Designing a minibinder against a GGDEF domain-containing protein

The target is a GGDEF domain-containing protein from Lactobacillaceae.

Target sequence: MKVLFPMSIRNKLNLSMMMFDIDHFKQVNDTYGHLAGDLVLQRAVTETQKVINNNDPNVKLYRTGGEEFNIVFPGYDLPSTEPIVRQIFTALNSLNIQDGKNQIKITISVGVSSLAVTDKSPDDFYNRVDGNLYHSKKNGRMQITAQ

Starting binder, 84 residues: DNAFFDIYSIASRRELRREVEKQFGPDAAEQLVRILDSFAVNSPNMSEEDYEFVVELLEFIFEKARKNNRSSRRSRRRRRRLSQ

Computed backbone of the complex, before any changes:
């Protein structure tokens, strides 16, 4: 991969990112098996995409890890991002996932930030959002850290 | 004066699209173009540096999504995510 990181401080560009993990996803796999875990991942994608499509189809969802997801909000500052983040949070935390006779419930932990004038590279921005996600997990999961 | 933005016209986007398509596949290339077009509508005063930052961020995300493909599963344990 060829990577270029121009170092520039410019006027603030409106760009936000949400990162979320499914809480205790290993426990879902251990309790219900890996096919159930795959169903949980599939439902998380489907429900998140529904919220996105109902709000702004220019918002883009990526799966960046086994149970980790990234959402890019072009043109959004932090206040304008918040309603969509909360809709996704509510939708996923209220899911009942049927796997045969089992009802599987999940929660998610969330990190959110907006691009700052002090960000020198994509790593700065990505790492702040990842740090916010980590903070949510460390402080009891099933919560949003947005800063 | 937006001479740099004019350089990032159809020709420049076509070359960038081909590079992303080669490395990350056609779906990633299409997503890149759509996101850049969204910025052109919503942020018409976007500088060349802002444009390059967005491209680099998206390539960074595409690389992470590509490495999530488990065909190279033994190259490295994903210690950071599993230890959380």
């Amino acid at each position: 991969m060829k990577v270029l990181f121009p170092m520039s401080i410019r006027n603030k560009l409106n760009l936000s990112m949400m990162m979320f993990d499914i809480d205790h996803f290993k426990q879902v796999n251990d309790t219900y098996g890996h096919l159930a875990g795959d169903l949980v991942l599939q439902r998380a994608v489907t429900e998140t995409q529904k919220v996105i499509n109902n709000n702004d189809p220019n918002v883009k969802l990526y799966r960046t890890g086994g149970e980790e997801f990234n959402i890019v909000f072009p043109g959004y500052d932090l206040p304008s991002t918040e309603p969509i983040v909360r809709q996704i949070f509510t939708a996923l935390n209220s899911l009942n996932i049927q796997d045969g006779k089992n009802q599987i419930k999940i929660t998610i932990s969330v990190g959110v930030s907006s691009l700052a004038v002090t960000d020198k590279s994509p790593d700065d921005f990505y790492n702040r959002v990842d740090g916010n996600l980590y903070h949510s997990k460390k402080n009891g999961r099933m919560q949003i850290t947005a800063q | 004066d937006n001479a740099f933005f004019d350089i990032y016209s159809i020709a420049s986007r076509r070359e960038l699209r081909r590079e992303v398509e080669k490395q990350f596949g056609p779906d990633a290339a299409e997503q890149l173009v759509r996101i850049l077009d969204s910025f052109a509508v919503n942020s018409p005063n976007m500088s060349e540096e802002d444009y390059e930052f967005v491209v680099e961020l998206l390539e960074f995300i595409f690389e992470k999504a590509r490495k999530n493909n488990r065909s190279s599963r033994r190259s490295r344990r994903r210690r950071r995510r599993l230890s959380q």

All structures and effects described here come from computational predictions of the binding interface, not from measurements.

1. Following F53L and K64H, both in the binder's fourth helix, how does binding compare with that of the starting design? Result: It is predicted to be worse. Originally F53 rests against target L115, S121 and P122, while K64 lies along target T64 and Y126. The variant cannot be placed reliably on the target. Both new side chains have less reach and may leave gaps, but their effects cannot be separated.

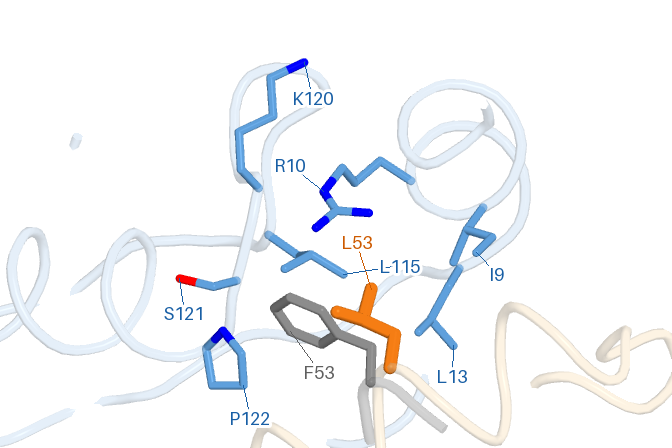
F53L near target L13, L115, S121 and P122, with the old side chain gray, the new one orange and target residues blue. Here and below, any dashes link polar atoms that lie close in one sampled model; the text goes by what most predictions agree on, which may be fewer bonds.

2. Do E52N and E59P, also in the fourth helix, make the binder stick better? Result: No, they make predicted binding worse. Neither glutamate holds a steady target contact, yet the variant has no dependable pose. Proline cannot donate a backbone hydrogen bond, so it may disturb the helix, though E52N could also contribute.

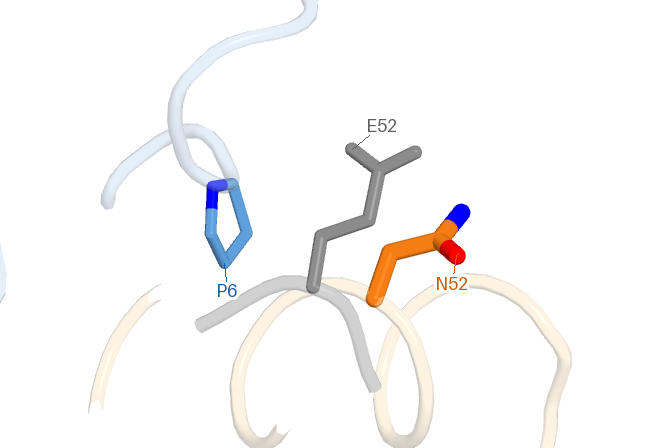
E52N, with target P6 drawn.

3. What happens to binding when the binder carries R34F in its third helix and Q84D at its C-terminus? Result: Predicted binding stays about level. Neither original residue has a steady target contact. F34 only grazes target N58, and D84 finds no partner. The pose shifts and binder S38 loses its contact with N58, so the ring seems to add little. The starting design remains the running best.

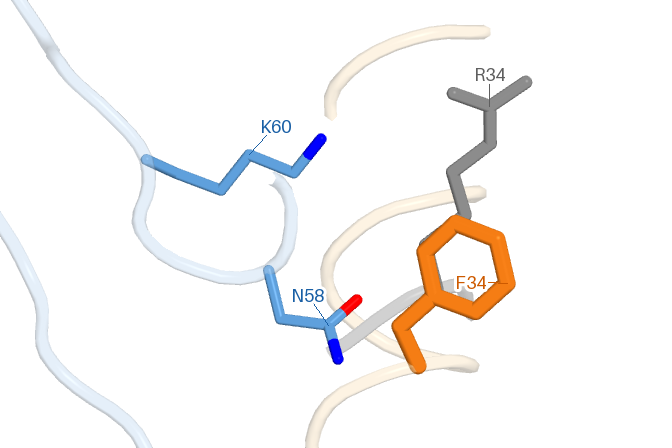
R34F beside target N58 and K60.

4. Do D50F and E63I, both in the fourth helix, damage the interface? Result: Yes, predicted binding suffers. Binder D50 originally lies against target L13, while E63 has no steady partner. A phenylalanine might seem a good match for leucine, but the variant yields no trustworthy pose. Crowding near L13 or the loss of two acidic side chains could be responsible.

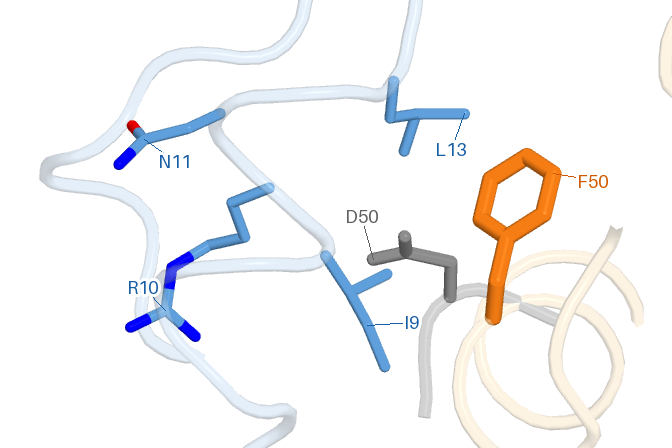
D50F near target I9, R10, N11 and L13.

5. If we make F60I and N69R in the fourth helix, do we lose affinity? Result: No, we are predicted to gain it. Binder F60 touches target Y126, whereas I60 also reaches P122 and D123 in the same target helix. Position 69 has no steady contact before or after. Binder L57 and I61 now meet Y126 too, and binder Q31 meets target Y62. The smaller, branched side chain may let the helices nest more closely, although it is not tested alone. Both substitutions enter the running best.

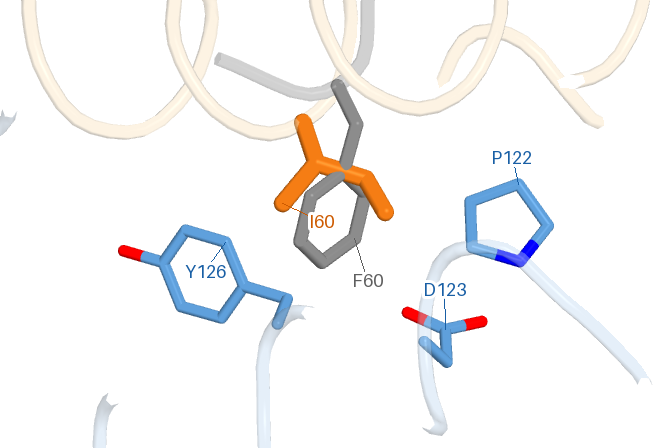
F60I beside target P122, D123 and Y126.

6. With F39L in the third helix and Q84N at the C-terminus, which way does binding move? Result: Upward, according to the prediction. Binder F39 spans target L13, L15 and P74, while L39 keeps only P74, and position 84 stays free of the target. Binder N42 gains target G75 and binder F53 gains target D119, though I60 loses target D123. A smaller hydrophobic residue may let its neighbors settle, but the credit belongs to the pair. Both are carried forward.

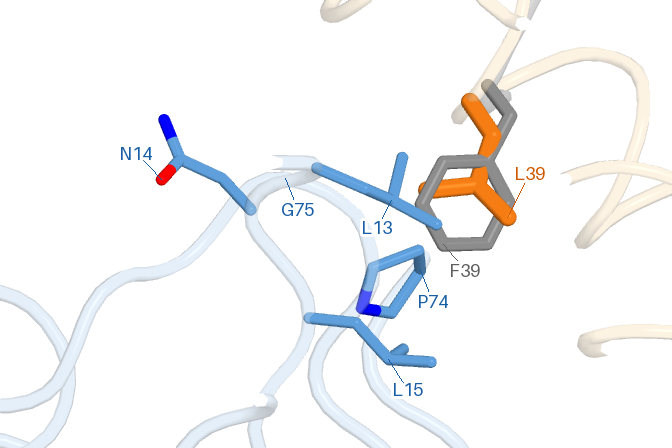
F39L among target L13, L15, P74 and G75.

7. Following S38A in the third helix and L58P in the fourth, how does the binder compare with the running best? Result: It is predicted to bind far worse. Beforehand, binder S38 sits against target N58 and P74, and binder L58 brushes target V72. Afterwards, no reliable pose emerges. A proline within the main contact helix is a plausible cause, though losing the serine hydroxyl may matter too.

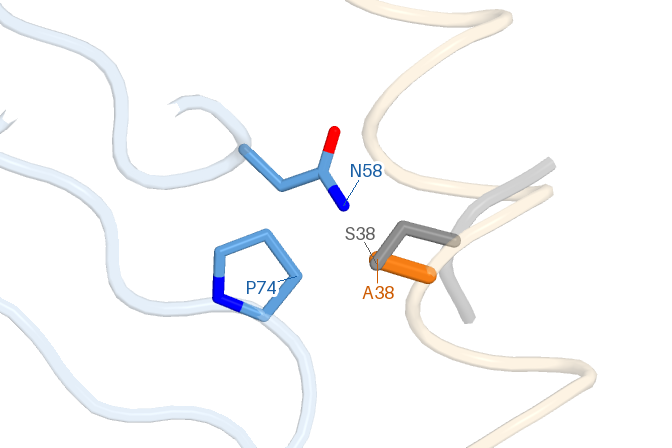
S38A beside target N58 and P74.

8. Do D50S and I61L, in the fourth helix, tighten the binder's hold? Result: No, modelled binding is worse. S50 only skims target L13, which D50 contacts more fully. Binder I61 rests on target Y62, and L61 extends to M17, N70 and Y126 as well. Binder L39 picks up target L13, but binder L57 loses Y126 and binder N68 loses target T64. Leucine may gain its contacts at its neighbors' expense, or the shorter serine may be the problem.

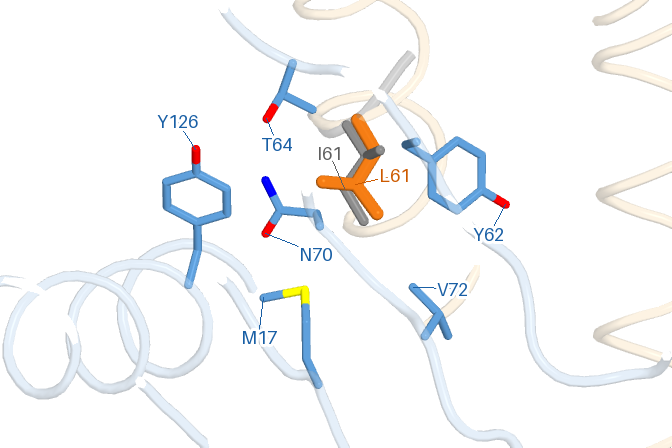
I61L among target M17, Y62, N70 and Y126.

9. What happens to binding when the third helix carries R34Q alone? Result: Predicted binding improves. In the running best, binder R34 puts a positive charge close to the positive K60, on a target strand. Neutral Q34 forms a hydrogen bond with that lysine instead. Phenylalanine also removes the charge in step 3, alongside Q84D and without a gain, which suggests that the hydrogen bond matters beyond relieving repulsion. R34Q joins the running best.

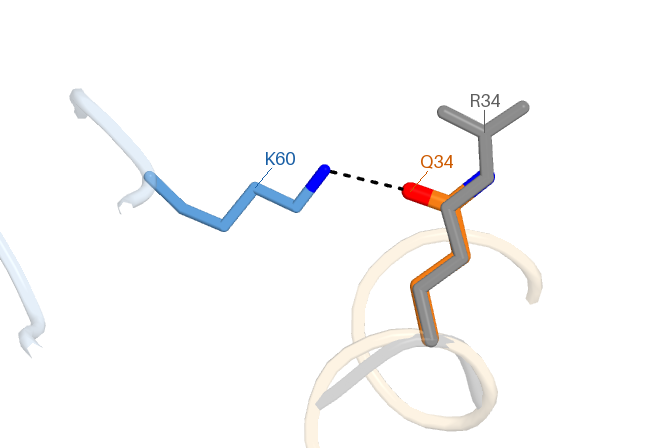
R34Q beside target K60.

10. Does R79F, toward the end of the fourth helix, harm the interface? Result: No, predicted binding holds about steady. Binder R79 touches target H34, whereas F79 has no lasting contact. That outlying interaction appears dispensable, and the running best is unchanged.

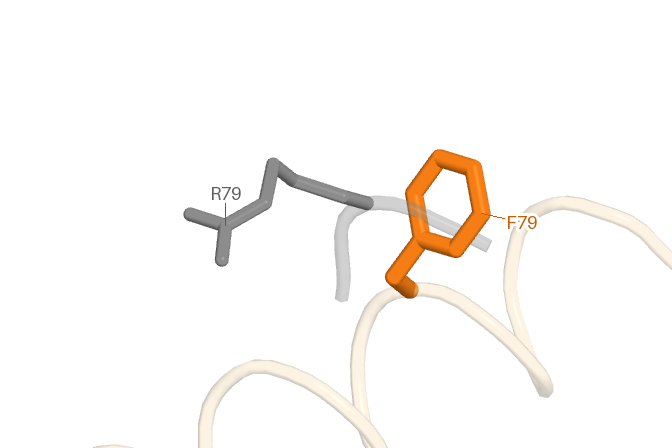
R79F, with the old binder laid onto the new pose and no target residue close enough to draw.

11. If we make S43D, in the loop before the fourth helix, together with R79S, do we lose affinity? Result: No, predicted affinity is roughly kept. Binder S43 lightly touches target L13 and N14, and D43 sits more firmly against L13. S79 gives up the contact with target H34. A carboxylate has little to offer a leucine, which may explain the lack of gain. Neither substitution is retained.

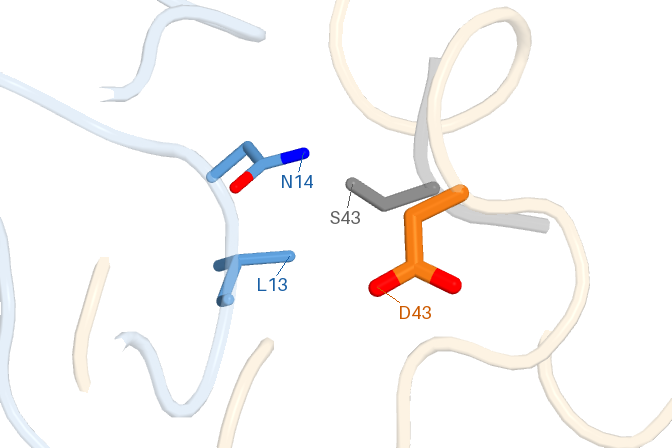
S43D beside target L13 and N14.

12. For L82Y, near the binder's C-terminus, what is the direction of any change in binding? Result: The prediction shows essentially none. Neither leucine nor tyrosine makes a steady target contact here, so the ring has no evident partner. The running best keeps L82.

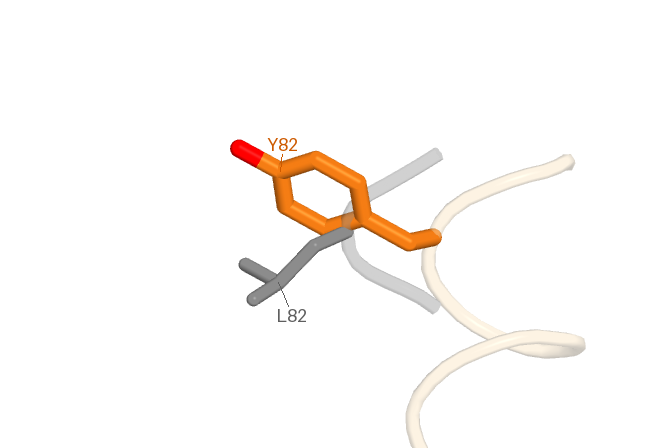
L82Y, with no target residue close enough to draw.

13. Following Q34Y in the third helix and F62D in the fourth, how does binding compare with that of the running best? Result: It is predicted to be far worse. The substitutions replace the glutamine that hydrogen-bonds to target K60 and the phenylalanine that lies against target Y62, and the complex can no longer be modelled with confidence. Putting a charge in place of an interface ring is probably costly, but tyrosine may also fit poorly beside K60.

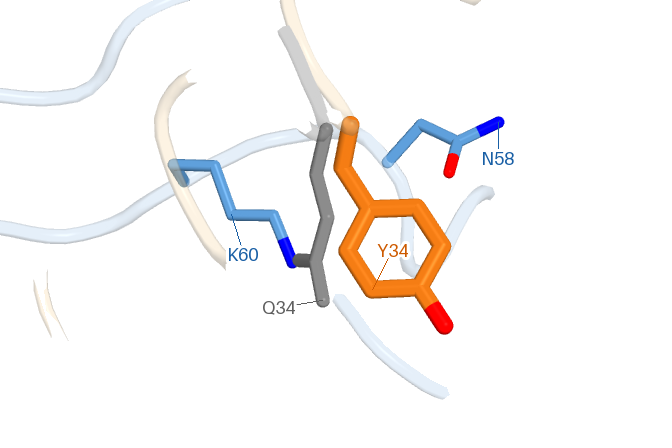
Q34Y beside target N58 and K60.

14. Do A3F in the first helix and A65N in the fourth make the binder stick better? Result: Yes, they improve predicted binding. Position 3 has no steady target contact in either form. Binder A65 merely brushes target R63 and T64, whereas N65 hydrogen-bonds to the backbone of R63. Meanwhile binder F53 loses target F125, and binder R79 loses target H34. The new bond is a plausible source of the gain, though an indirect effect of F3 cannot be excluded. Both substitutions enter the running best.

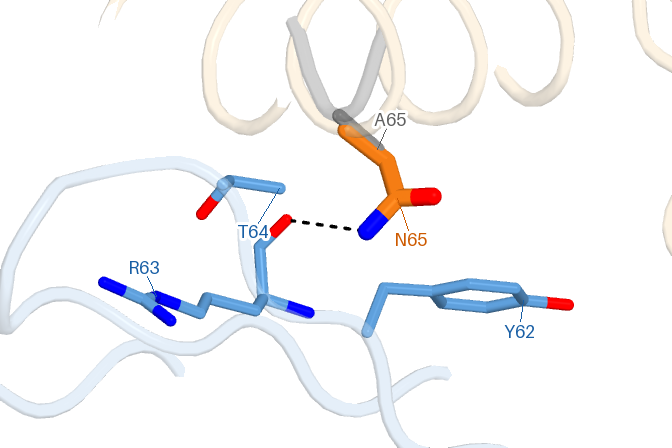
A65N beside target Y62, R63 and T64.

15. What happens to binding when the fourth helix carries F53W and L82Y? Result: Predicted binding deteriorates. Binder F53 fits among target L115, D119, S121 and P122, and W53 trades D119 for F125. Position 82 still has no partner. Since L82Y alone makes little difference in step 12, the bulkier tryptophan is the likelier cause, and the running best keeps F53.

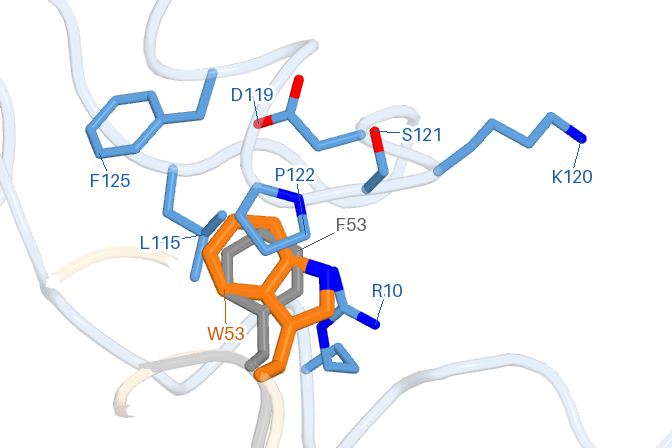
F53W among target L115, D119, S121, P122 and F125.

16. Does F53W damage the interface when paired with R79F? Result: Yes, binding is predicted to suffer. Binder W53 keeps target L115, S121 and P122 and reaches F5 and M7, but again loses D119. Position 79 has no steady contact either way, and R79F alone changes little in step 10. The shared tryptophan therefore seems to fit this site less well than phenylalanine, despite its longer reach.

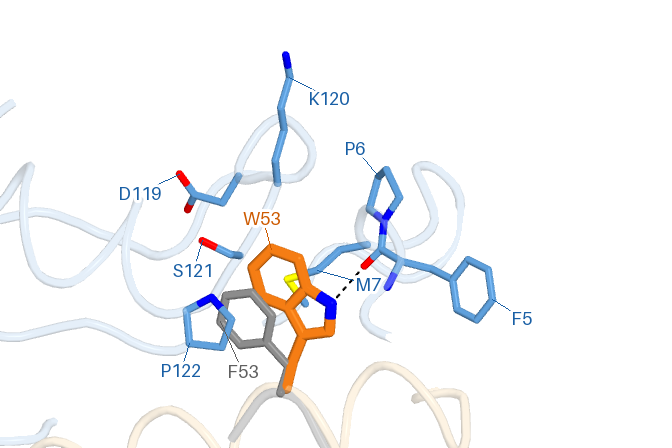
F53W near target F5, M7, D119, S121 and P122.

The best design overall comes from step 14 and carries A3F, R34Q, F39L, F60I, A65N, N69R and Q84N. It is predicted to bind far better than the starting design, with a confidently modelled interface.

Final binder: DNFFFDIYSIASRRELRREVEKQFGPDAAEQLVQILDSLAVNSPNMSEEDYEFVVELLEIIFEKNRKNRRSSRRSRRRRRRLSN

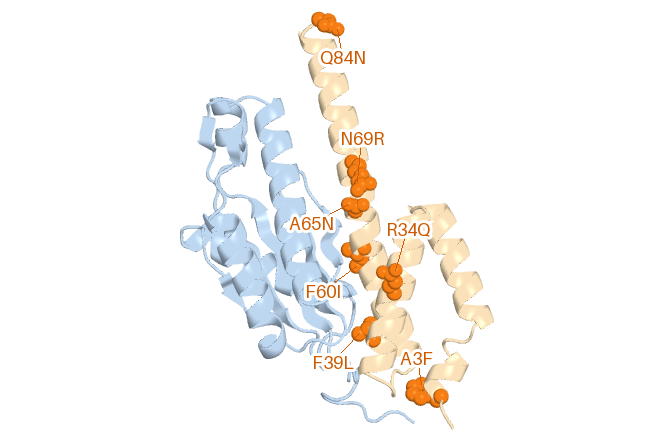
The whole final complex, with the target pale blue, the binder pale orange and side chains that differ from the start as orange spheres.

What does this target want from a binder? The predictions favor an intact fourth helix with a well-fitted hydrophobic face. Binder F53 sits by target L115 and P122, while L57 and I60 cover P122 and Y126. Binder I61 and F62 meet target Y62, and binder K64 lies along target T64 and Y126. On the third helix, binder I35, S38 and L39 gather around target P74, and binder M46 and D50 cover target L13.

Around this core, the predictions favor neutral amides that form hydrogen bonds: binder Q34 to target K60, Q31 to target Y62, and N65 to the backbone of target R63. Of the retained substitutions, only R34Q is tested alone, so the support for I60, L39 and N65 comes from pairs.

The predictions argue against tryptophan at binder position 53 and a positive charge facing target K60. With less certainty, because these changes come paired, they also discourage proline within the fourth helix, aspartate at 62, leucine at 53 or 61, and phenylalanine or serine at 50. Changes at binder positions 79 and 82 appear to offer little.